# Shaping a minibinder against an anti-sigma factor antagonist

A single tyrosine, the only one in the sequence, stands on a helix of our target, an anti-sigma factor antagonist from Actinomycetota. Around it lies a mostly helical surface of hydrophobic and small polar side chains, which we approach with a 67-residue minibinder.

Target sequence: MAAHSLSLEVDRREDGAPCLIVGGEIDLSTAPALEEAAGALLDERPNTLVLDFAGVPFCDSSGIGVLVRLYNRATVIGCRLVVRRPTVNVRGVLDMTSLTRVLRIDGDQPDASPTT

Starting binder: QLSPEEERLRAFFREFFGEFDQFPPDFQEFFANYWRDYLENKADANEPIDFEEIFAEALQAYEAQNQ

The two are predicted to dock like this:
């Protein structure tokens, strides 16, 4: 029985860049919906795709897999994939998998902008 | 001794490779470290993550240390 669902809402920035506002837990049952919605936006070949994760309290291995696949698809077409406002739990998972080294994180991180 | 985060990382690898569980447990640990090191040392964020290439390189490195 599907007790979980994701809220997936597309918002367009003033420059037309899509922002997918995600709400709910990302796990095996919900990750395919995230991948489908984000993939449809990538099919438009935008310059930037924003995933707003402020409403995502939890993300498991299925969600991480989706983020990697989305990153690869975005990279191939020259689209910048941005994860915006990750919660503490989600940021911790991204840090532990080292995906913060390749995913652009926007918002709430005081030390998110190291100088290279 | 795996933390919950390490268990989640291993579960992530199983999603990418259905045969990952068939490799010895010490290779599974080696690969988790190899993956983490690869991403931590990745300076160019504009390259795709080629999981199959990374896996093949890690396996080759693992086998080399066993000789």
């Amino acid at each position: 029985m599907a007790a979980h669902s994701l809220s997936l809402e597309v918002d367009r920035r003033e420059d037309g860049a899509p922002c997918l506002i995600v709400g709910g837990e990302i796990d095996l049952s919900t990750a395919p919906a995230l991948e489908e919605a984000a993939g449809a936006l990538l099919d438009e070949r935008p310059n930037t795709l924003v995933l707003d994760f402020a409403g995502v309290p939890f993300c498991d291995s299925s969600g991480i897999g989706v983020l990697v696949r989305l990153y690869n698809r975005a990279t191939v077409i020259g689209c910048r994939l941005v994860v915006r406002r990750p919660t503490v739990n989600v940021r911790g998972v991204l840090d532990m998998t080292s995906l913060t080294r390749v995913l652009r994180i926007d918002g709430d991180q005081p030390d998110a902008s190291p100088t290279t | 001794q795996l933390s919950p985060e390490e268990e989640r990382l291993r579960a992530f690898f199983r999603e990418f490779f259905g045969e990952f569980d068939q490799f010895p447990p010490d290779f599974q640990e080696f690969f988790a470290n190899y993956w983490r090191d690869y991403l931590e040392n990745k300076a160019d964020a504009n390259e795709p993550i080629d999981f199959e290439e990374i896996f093949a390189e890690a396996l080759q490195a693992y086998e080399a240390q066993n000789q």

Every structure here is a model, and every outcome is predicted by evaluating a modelled interface, with nothing measured.

At the start, the binder's first helix lays L9, F12 and F16 against a target patch that includes I64, V68, M96 and T97. Its second helix follows target residues 97 to 102, and the loop after it meets target Y71, N72 and T75. Each trial mutates the best design so far, called the parent. In what follows, residues numbered up to 51 belong to the binder, and higher numbers to the target.

## Trial 1: R8A

R8, in the first helix, only grazes target C59 and V93. With R8A in place, the binder is predicted to outperform the parent, and the mutation is kept.

A8 lightly touches target D60, S61 and I64, while E5 gains V93 and R36 gains M96 and S98. Removing a long, underused side chain probably lets the helices settle against the target.

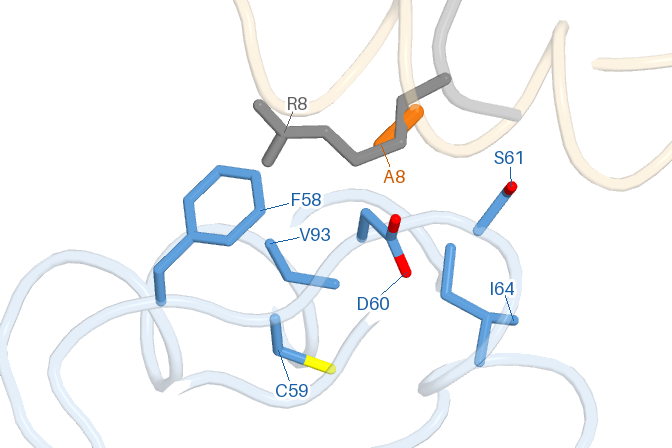
R8A near target D60, S61 and I64, with the old side chain gray, the new one orange and target residues blue. Each close-up shows one of several predicted models, with close polar atoms joined by dashes; the text counts only contacts that most of the models share.

## Trial 2: D44E+P48S

In the loop, D44 has no lasting contact, while P48 rests on target N72 and T75. This pair, when placed in the parent, unfavorably shifts predicted binding.

E44 is also unengaged, S48 keeps only N72, and the binder shifts position. Losing proline's rigid ring may loosen the loop, though D44E could contribute.

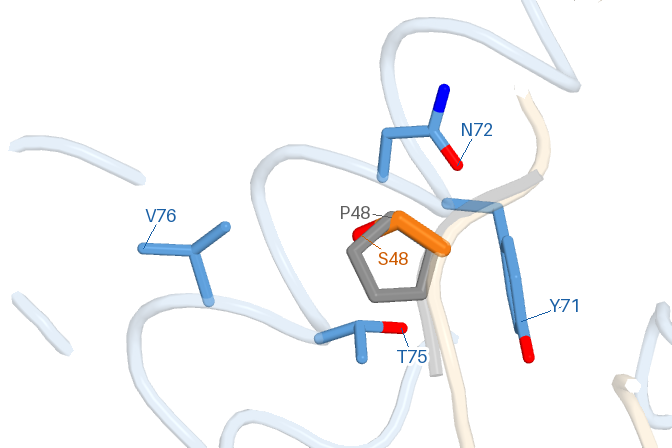
P48S beside target N72 and T75.

## Trial 3: E5D+L39W

E5 lies against target G92, V93 and M96, and L39, in the second helix, against S98 and L99. For the binder carrying E5D+L39W, the modelled association is disfavored relative to the parent.

D5 reaches only M96. W39 moves to V102, and R36 loses its packing on M96 and S98. The large indole may not fit where leucine does, although the two mutations cannot be separated.

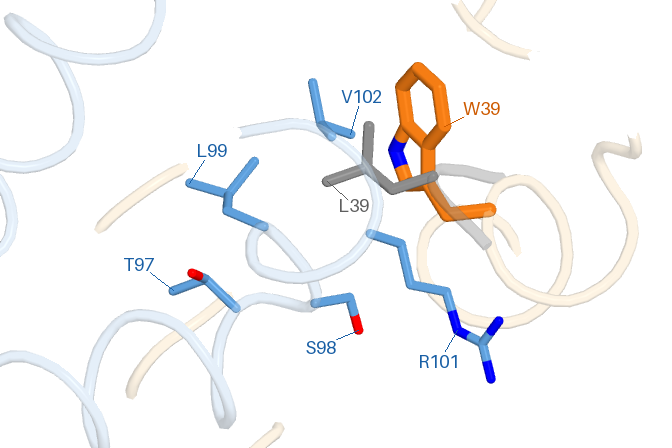
L39W near target S98, L99 and V102.

## Trial 4: R36S+L39R+P48Q

R36 hydrogen-bonds to the backbone of target M96 and leans on M96 and S98. L39 covers S98 and L99, and P48 covers N72 and T75. In silico, these mutations should sharply lower affinity.

The model finds no reliable placement for the binder. Serine lacks arginine's reach, and R39 brings charge to a partly nonpolar spot near target R101, so several causes are plausible.

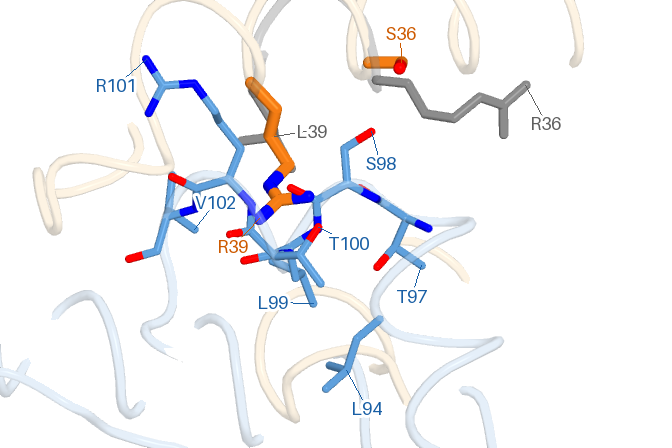
L39R and R36S overlaid on the parent's pose, near target S98, L99 and R101.

## Trial 5: E5P+F17N+E40V

E5 touches target G92, V93 and M96, F17 has no stable partner, and the backbone of E40 hydrogen-bonds to target R101. Grafting these mutations onto the parent improves its predicted grip, and all three carry forward.

V40 packs against R101, while P5 and N17 make no persistent contact. F12 gains T97 and L99, and F16 gains V68. Better hydrophobic packing may explain the gain, and proline is often comfortable at the start of a helix, but no mutation is isolated.

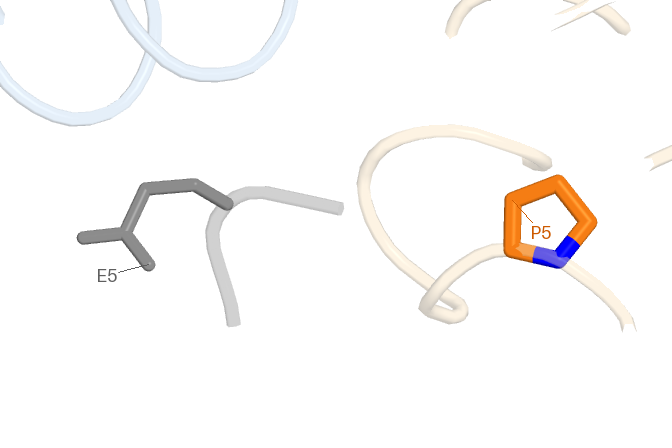
E5P with the two binders superposed and no target residue close enough to draw.

## Trial 6: V40A+A43M

V40 rests against target R101, which A43 in the loop just brushes. With V40A+A43M in place, the binder is predicted to underperform the parent, which stays.

A40 exchanges packing for a backbone hydrogen bond to R101, and M43 finds no steady partner. In this parent, the methionine seems to add bulk without burying it.

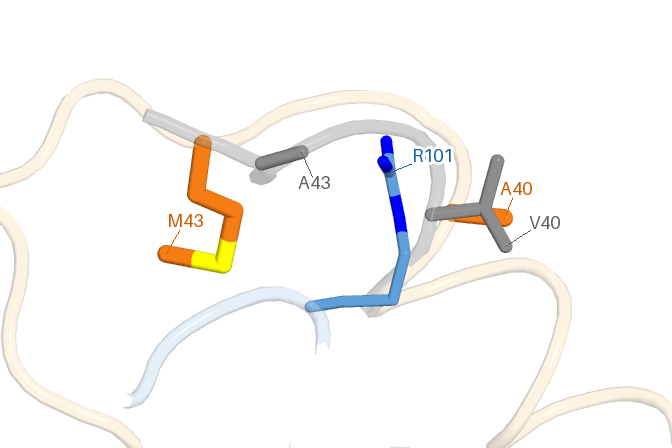
V40A and A43M with target R101.

## Trial 7: E15Q+V40E+I49L

E15, in the first helix, hydrogen-bonds to target S61 and S62. V40 contacts R101, and I49 lies on Y71 while its backbone bonds to N72. These mutations, when placed in the parent, shift computed binding unfavorably.

E40 and L49 retain their predecessors' contacts, but Q15 touches the serines without hydrogen bonding. A carboxylate accepts bonds from hydroxyls more strongly than an amide does, making E15Q a reasonable suspect.

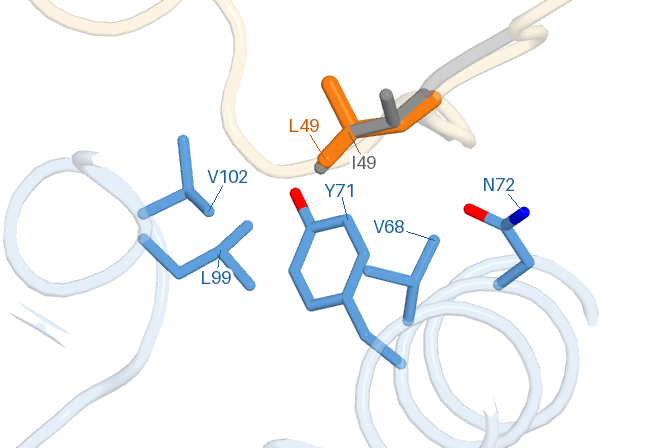
I49L beside target Y71 and N72.

## Trial 8: R14A+P48L

R14, in the first helix, makes no steady contact, and P48 sits on target N72 and T75. For the binder carrying R14A+P48L, predicted association is less favorable than for the parent.

A14 stays unengaged, L48 additionally reaches V76, and I49 gains V68, but E15 loses its bond to S62. That loss may outweigh the added packing, though the contacts give no clear answer.

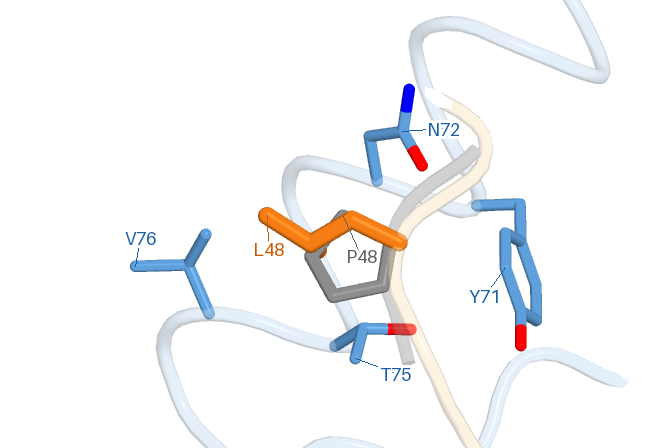
P48L near target N72, T75 and V76.

## Trial 9: A11P+W35L+E47G

A11 skims target S61, W35 donates a hydrogen bond to the backbone of T97, and the backbone of E47 bonds to Y71. In silico, this combination should greatly reduce affinity.

No convincing complex emerges. Proline can break the first helix, leucine lacks the indole NH, and glycine makes the loop more flexible, so any of them could be responsible.

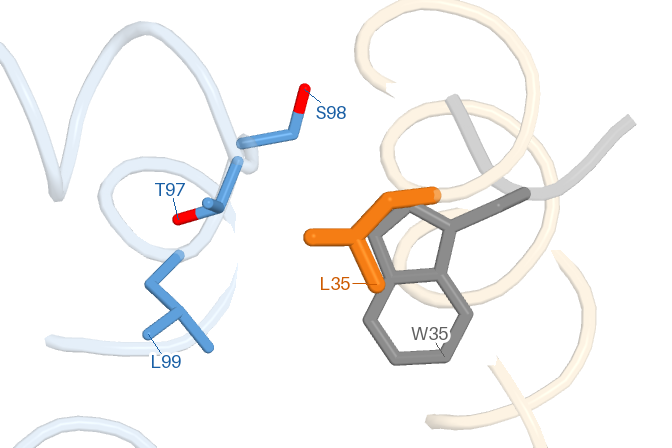
W35L near target T97, S98 and L99.

## Trial 10: W35L+P48Q+I49H

W35 bonds to the backbone of target T97, P48 contacts N72 and T75, and I49 packs on Y71 with a backbone bond to N72. Grafting these mutations onto the parent severely loosens its predicted grip.

Again the binder has no dependable pose. W35L is shared with trial 9, which suggests that the indole matters, but two nonpolar loop residues also turn polar here.

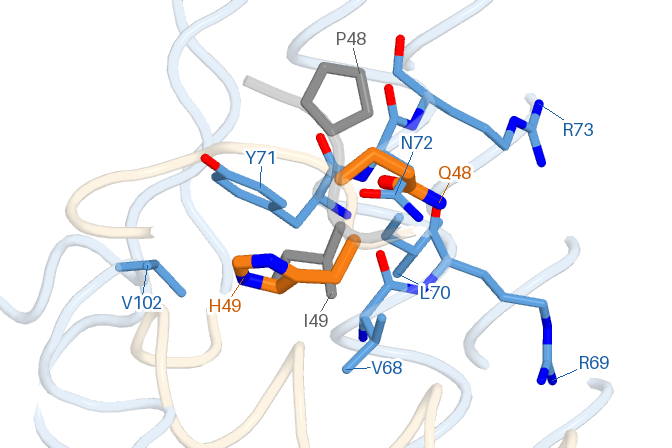
P48Q and I49H overlaid on the parent's pose, near target V68, Y71 and N72.

## Trial 11: E47D+P48Y

The backbone of E47 bonds to target Y71, and P48 lies against N72 and T75. With E47D+P48Y in place, the binder is expected to fall short of the parent.

D47 preserves the bond, but Y48 touches only N72, and E15 loses its packing on S61 and its bond to S62. An aromatic ring may sit poorly on the surface that proline covers.

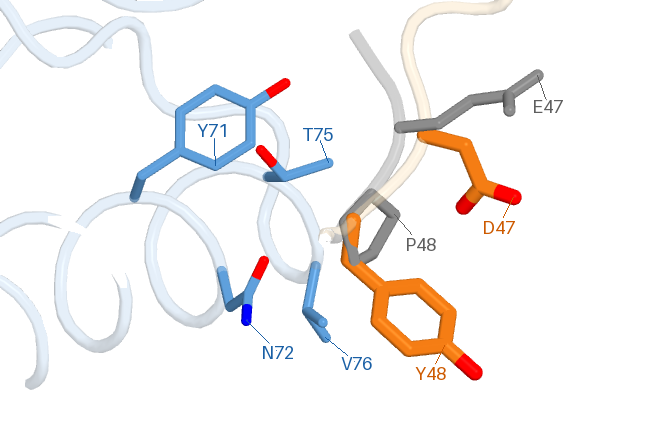
P48Y and E47D near target Y71, N72 and T75.

## Trial 12: F16T+E47Y

F16 packs against target G65 and V68, and E47 holds Y71 through its backbone. This pair, when placed in the parent, favorably shifts predicted binding, and both mutations are retained.

Y47 keeps the backbone bond, and T16 makes no stable contact. P5 gains G92 and V93 and E6 gains M96, while F12 gives up V68, T97 and L99. A smaller residue 16 may let the start of the helix lean in, but these mixed changes leave the cause uncertain.

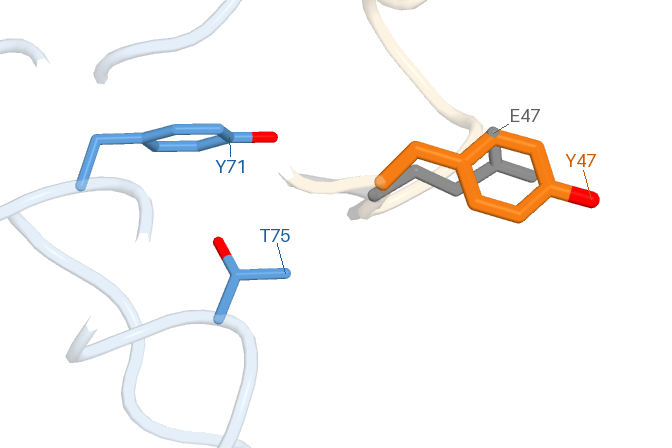
E47Y beside target Y71 and T75.

## Trial 13: L39A+A43M

L39 now spans target S98, L99 and V102, and A43 touches R101. For the binder carrying L39A+A43M, the computed association is disfavored relative to the parent.

A39 offers only a backbone bond to R101, while M43 reaches S98 and V102. The binder shifts, pulling P5 off G92 and V93 and E6 off M96. Methionine apparently cannot make up for the missing leucine.

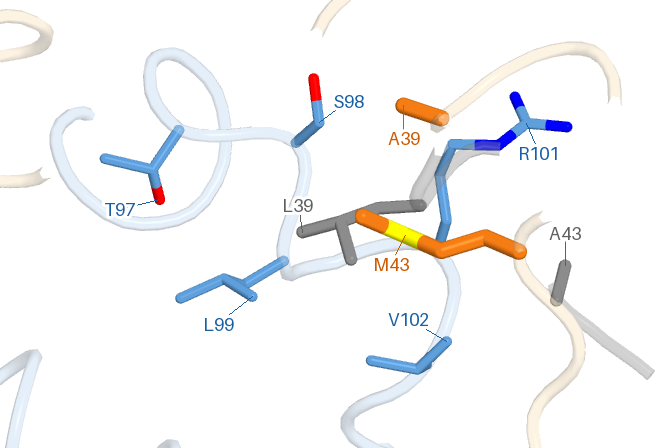
L39A and A43M near target S98, L99, R101 and V102.

## Trial 14: R36I

R36 hydrogen-bonds to the backbone of target M96 and lies along M96 and S98. In silico, R36I should lower affinity dramatically.

The model can no longer place the binder with confidence, and this time a single mutation is responsible. Isoleucine, like serine in trial 4, lacks the long arm and guanidinium group that probably secure this backbone contact.

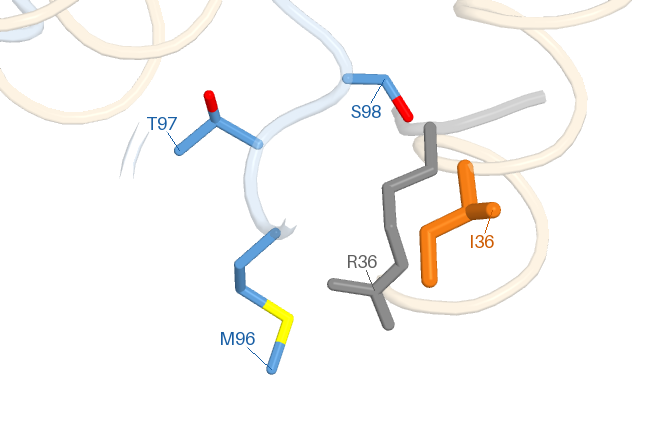
R36I overlaid on the parent's pose, near target M96, T97 and S98.

## Trial 15: P5D+A8S+F12L

Along the first helix, P5 meets target G92, V93 and M96, A8 meets D60, and F12 covers S61, I64 and G65. Grafting these mutations onto the parent greatly weakens its modelled grip.

No trustworthy pose remains. Glycine leaves room on a helix surface for a broad ring, which leucine may fill poorly. The two new polar residues could also hurt.

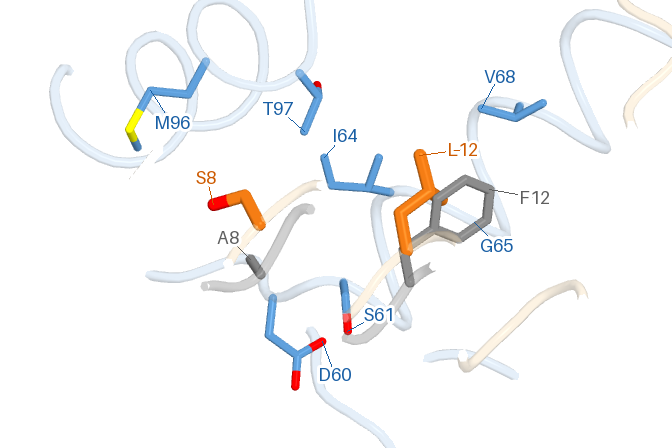
F12L and A8S near target D60, S61, I64 and G65.

## Trial 16: L9A+K42M+P48I

L9 rests on target T97, K42 at the end of the second helix has no steady partner, and P48 contacts N72 and T75. With these mutations in place, the binder is predicted to fall far below the parent.

Its position on the target becomes uncertain. Alanine may leave a gap at T97, and branched isoleucine may distort the loop, but neither is tested alone.

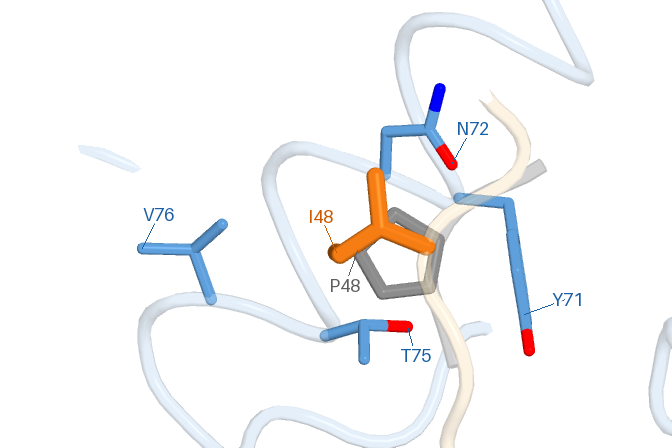
P48I near target N72, T75 and V76.

## Trial 17: V40A+A43M+D44Q

V40 and A43 both touch target R101, while D44 has no lasting contact. This set, when placed in the parent, shifts predicted binding favorably and is carried forward.

A40 both packs on R101 and bonds to it through the backbone. M43 lies against Y71 and V102, Q44 stays free, and R36 adds a backbone bond to S98. In trial 6, V40A+A43M loses ground with the methionine unengaged. Either D44Q or the intervening F16T+E47Y may now help it reach a hydrophobic resting place.

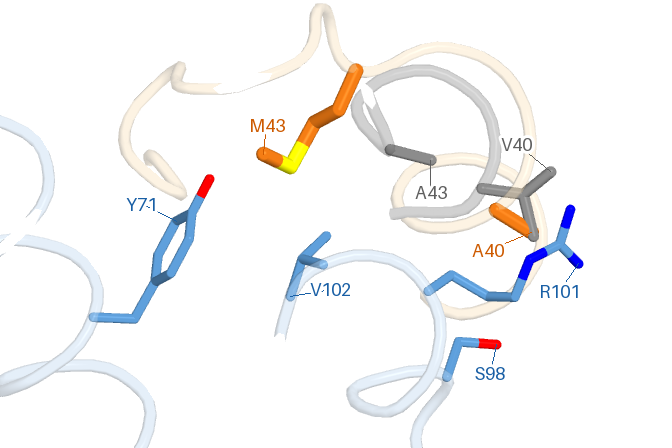
V40A and A43M near target Y71, R101 and V102.

## Trial 18: E7R+N33E+P48L

E7 and N33, one on each contacting helix, have no steady partners, and P48 sits on target N72 and T75. For the binder carrying these mutations, predicted association is about on par with the parent, which is kept.

R7 and E33 remain unengaged, and L48 again extends to V76. As in trial 8, the extra reach comes with no net benefit.

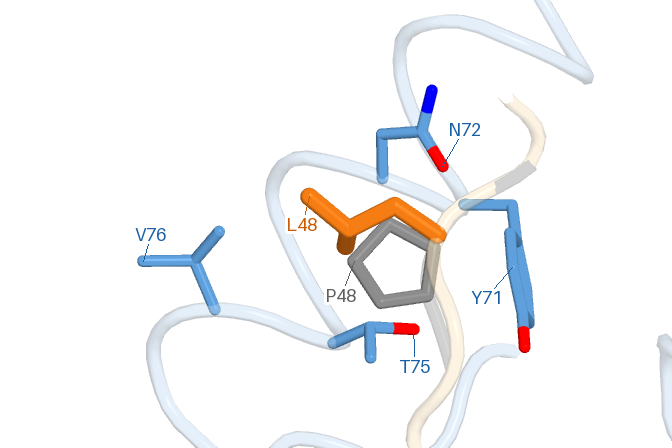
P48L beside target N72, T75 and V76.

## What this target wants from a binder

The best design comes from trial 17. It carries E5P+R8A+F16T+F17N+E40A+A43M+D44Q+E47Y and is predicted to bind far better than the start, with a confidently modelled interface.

Final binder: QLSPPEEALRAFFRETNGEFDQFPPDFQEFFANYWRDYLANKMQANYPIDFEEIFAEALQAYEAQNQ

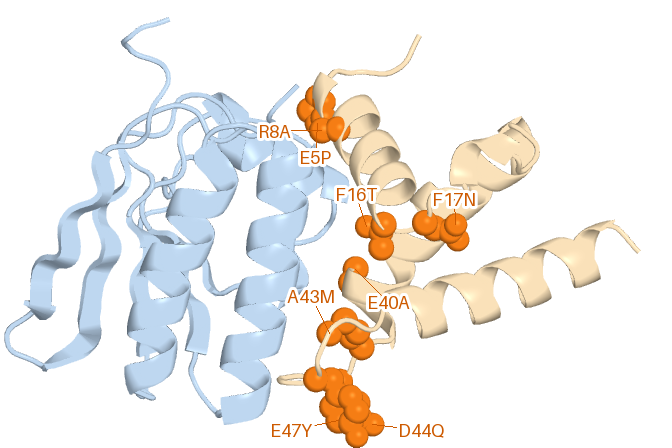
The final complex, with the target pale blue, the binder pale orange and side chains that differ from the start as orange spheres.

The predictions favor hydrogen-bond donors facing the target's backbone at M96 and T97, supplied by R36 and W35. The case for arginine is the clearest, because it is replaced on its own. Beside them, a medium-sized hydrophobe, L39, suits target S98, L99 and V102, and designs with alanine, tryptophan or arginine there all fare worse.

On the first helix, the models favor a small residue at 8 near target D60, an aromatic F12 over I64, G65 and V68, leucine at 9 against T97, and a carboxylate at 15 for S61. Apart from position 8, these preferences rest on combined mutations.

Around target Y71, they favor a loop that preserves the backbone bonds from positions 47 and 49, with nonpolar P48 and I49 packed against the helix. Leucine at 48 can be tolerated, but no design replacing that proline improves. A40 against R101 and M43 against Y71 and V102 are favored only in the right surroundings.

The predictions thus argue against stripping the donors at 35 and 36, shrinking the hydrophobes at 9, 12 and 39, making positions 48 and 49 polar, or putting proline in the middle of a contacting helix.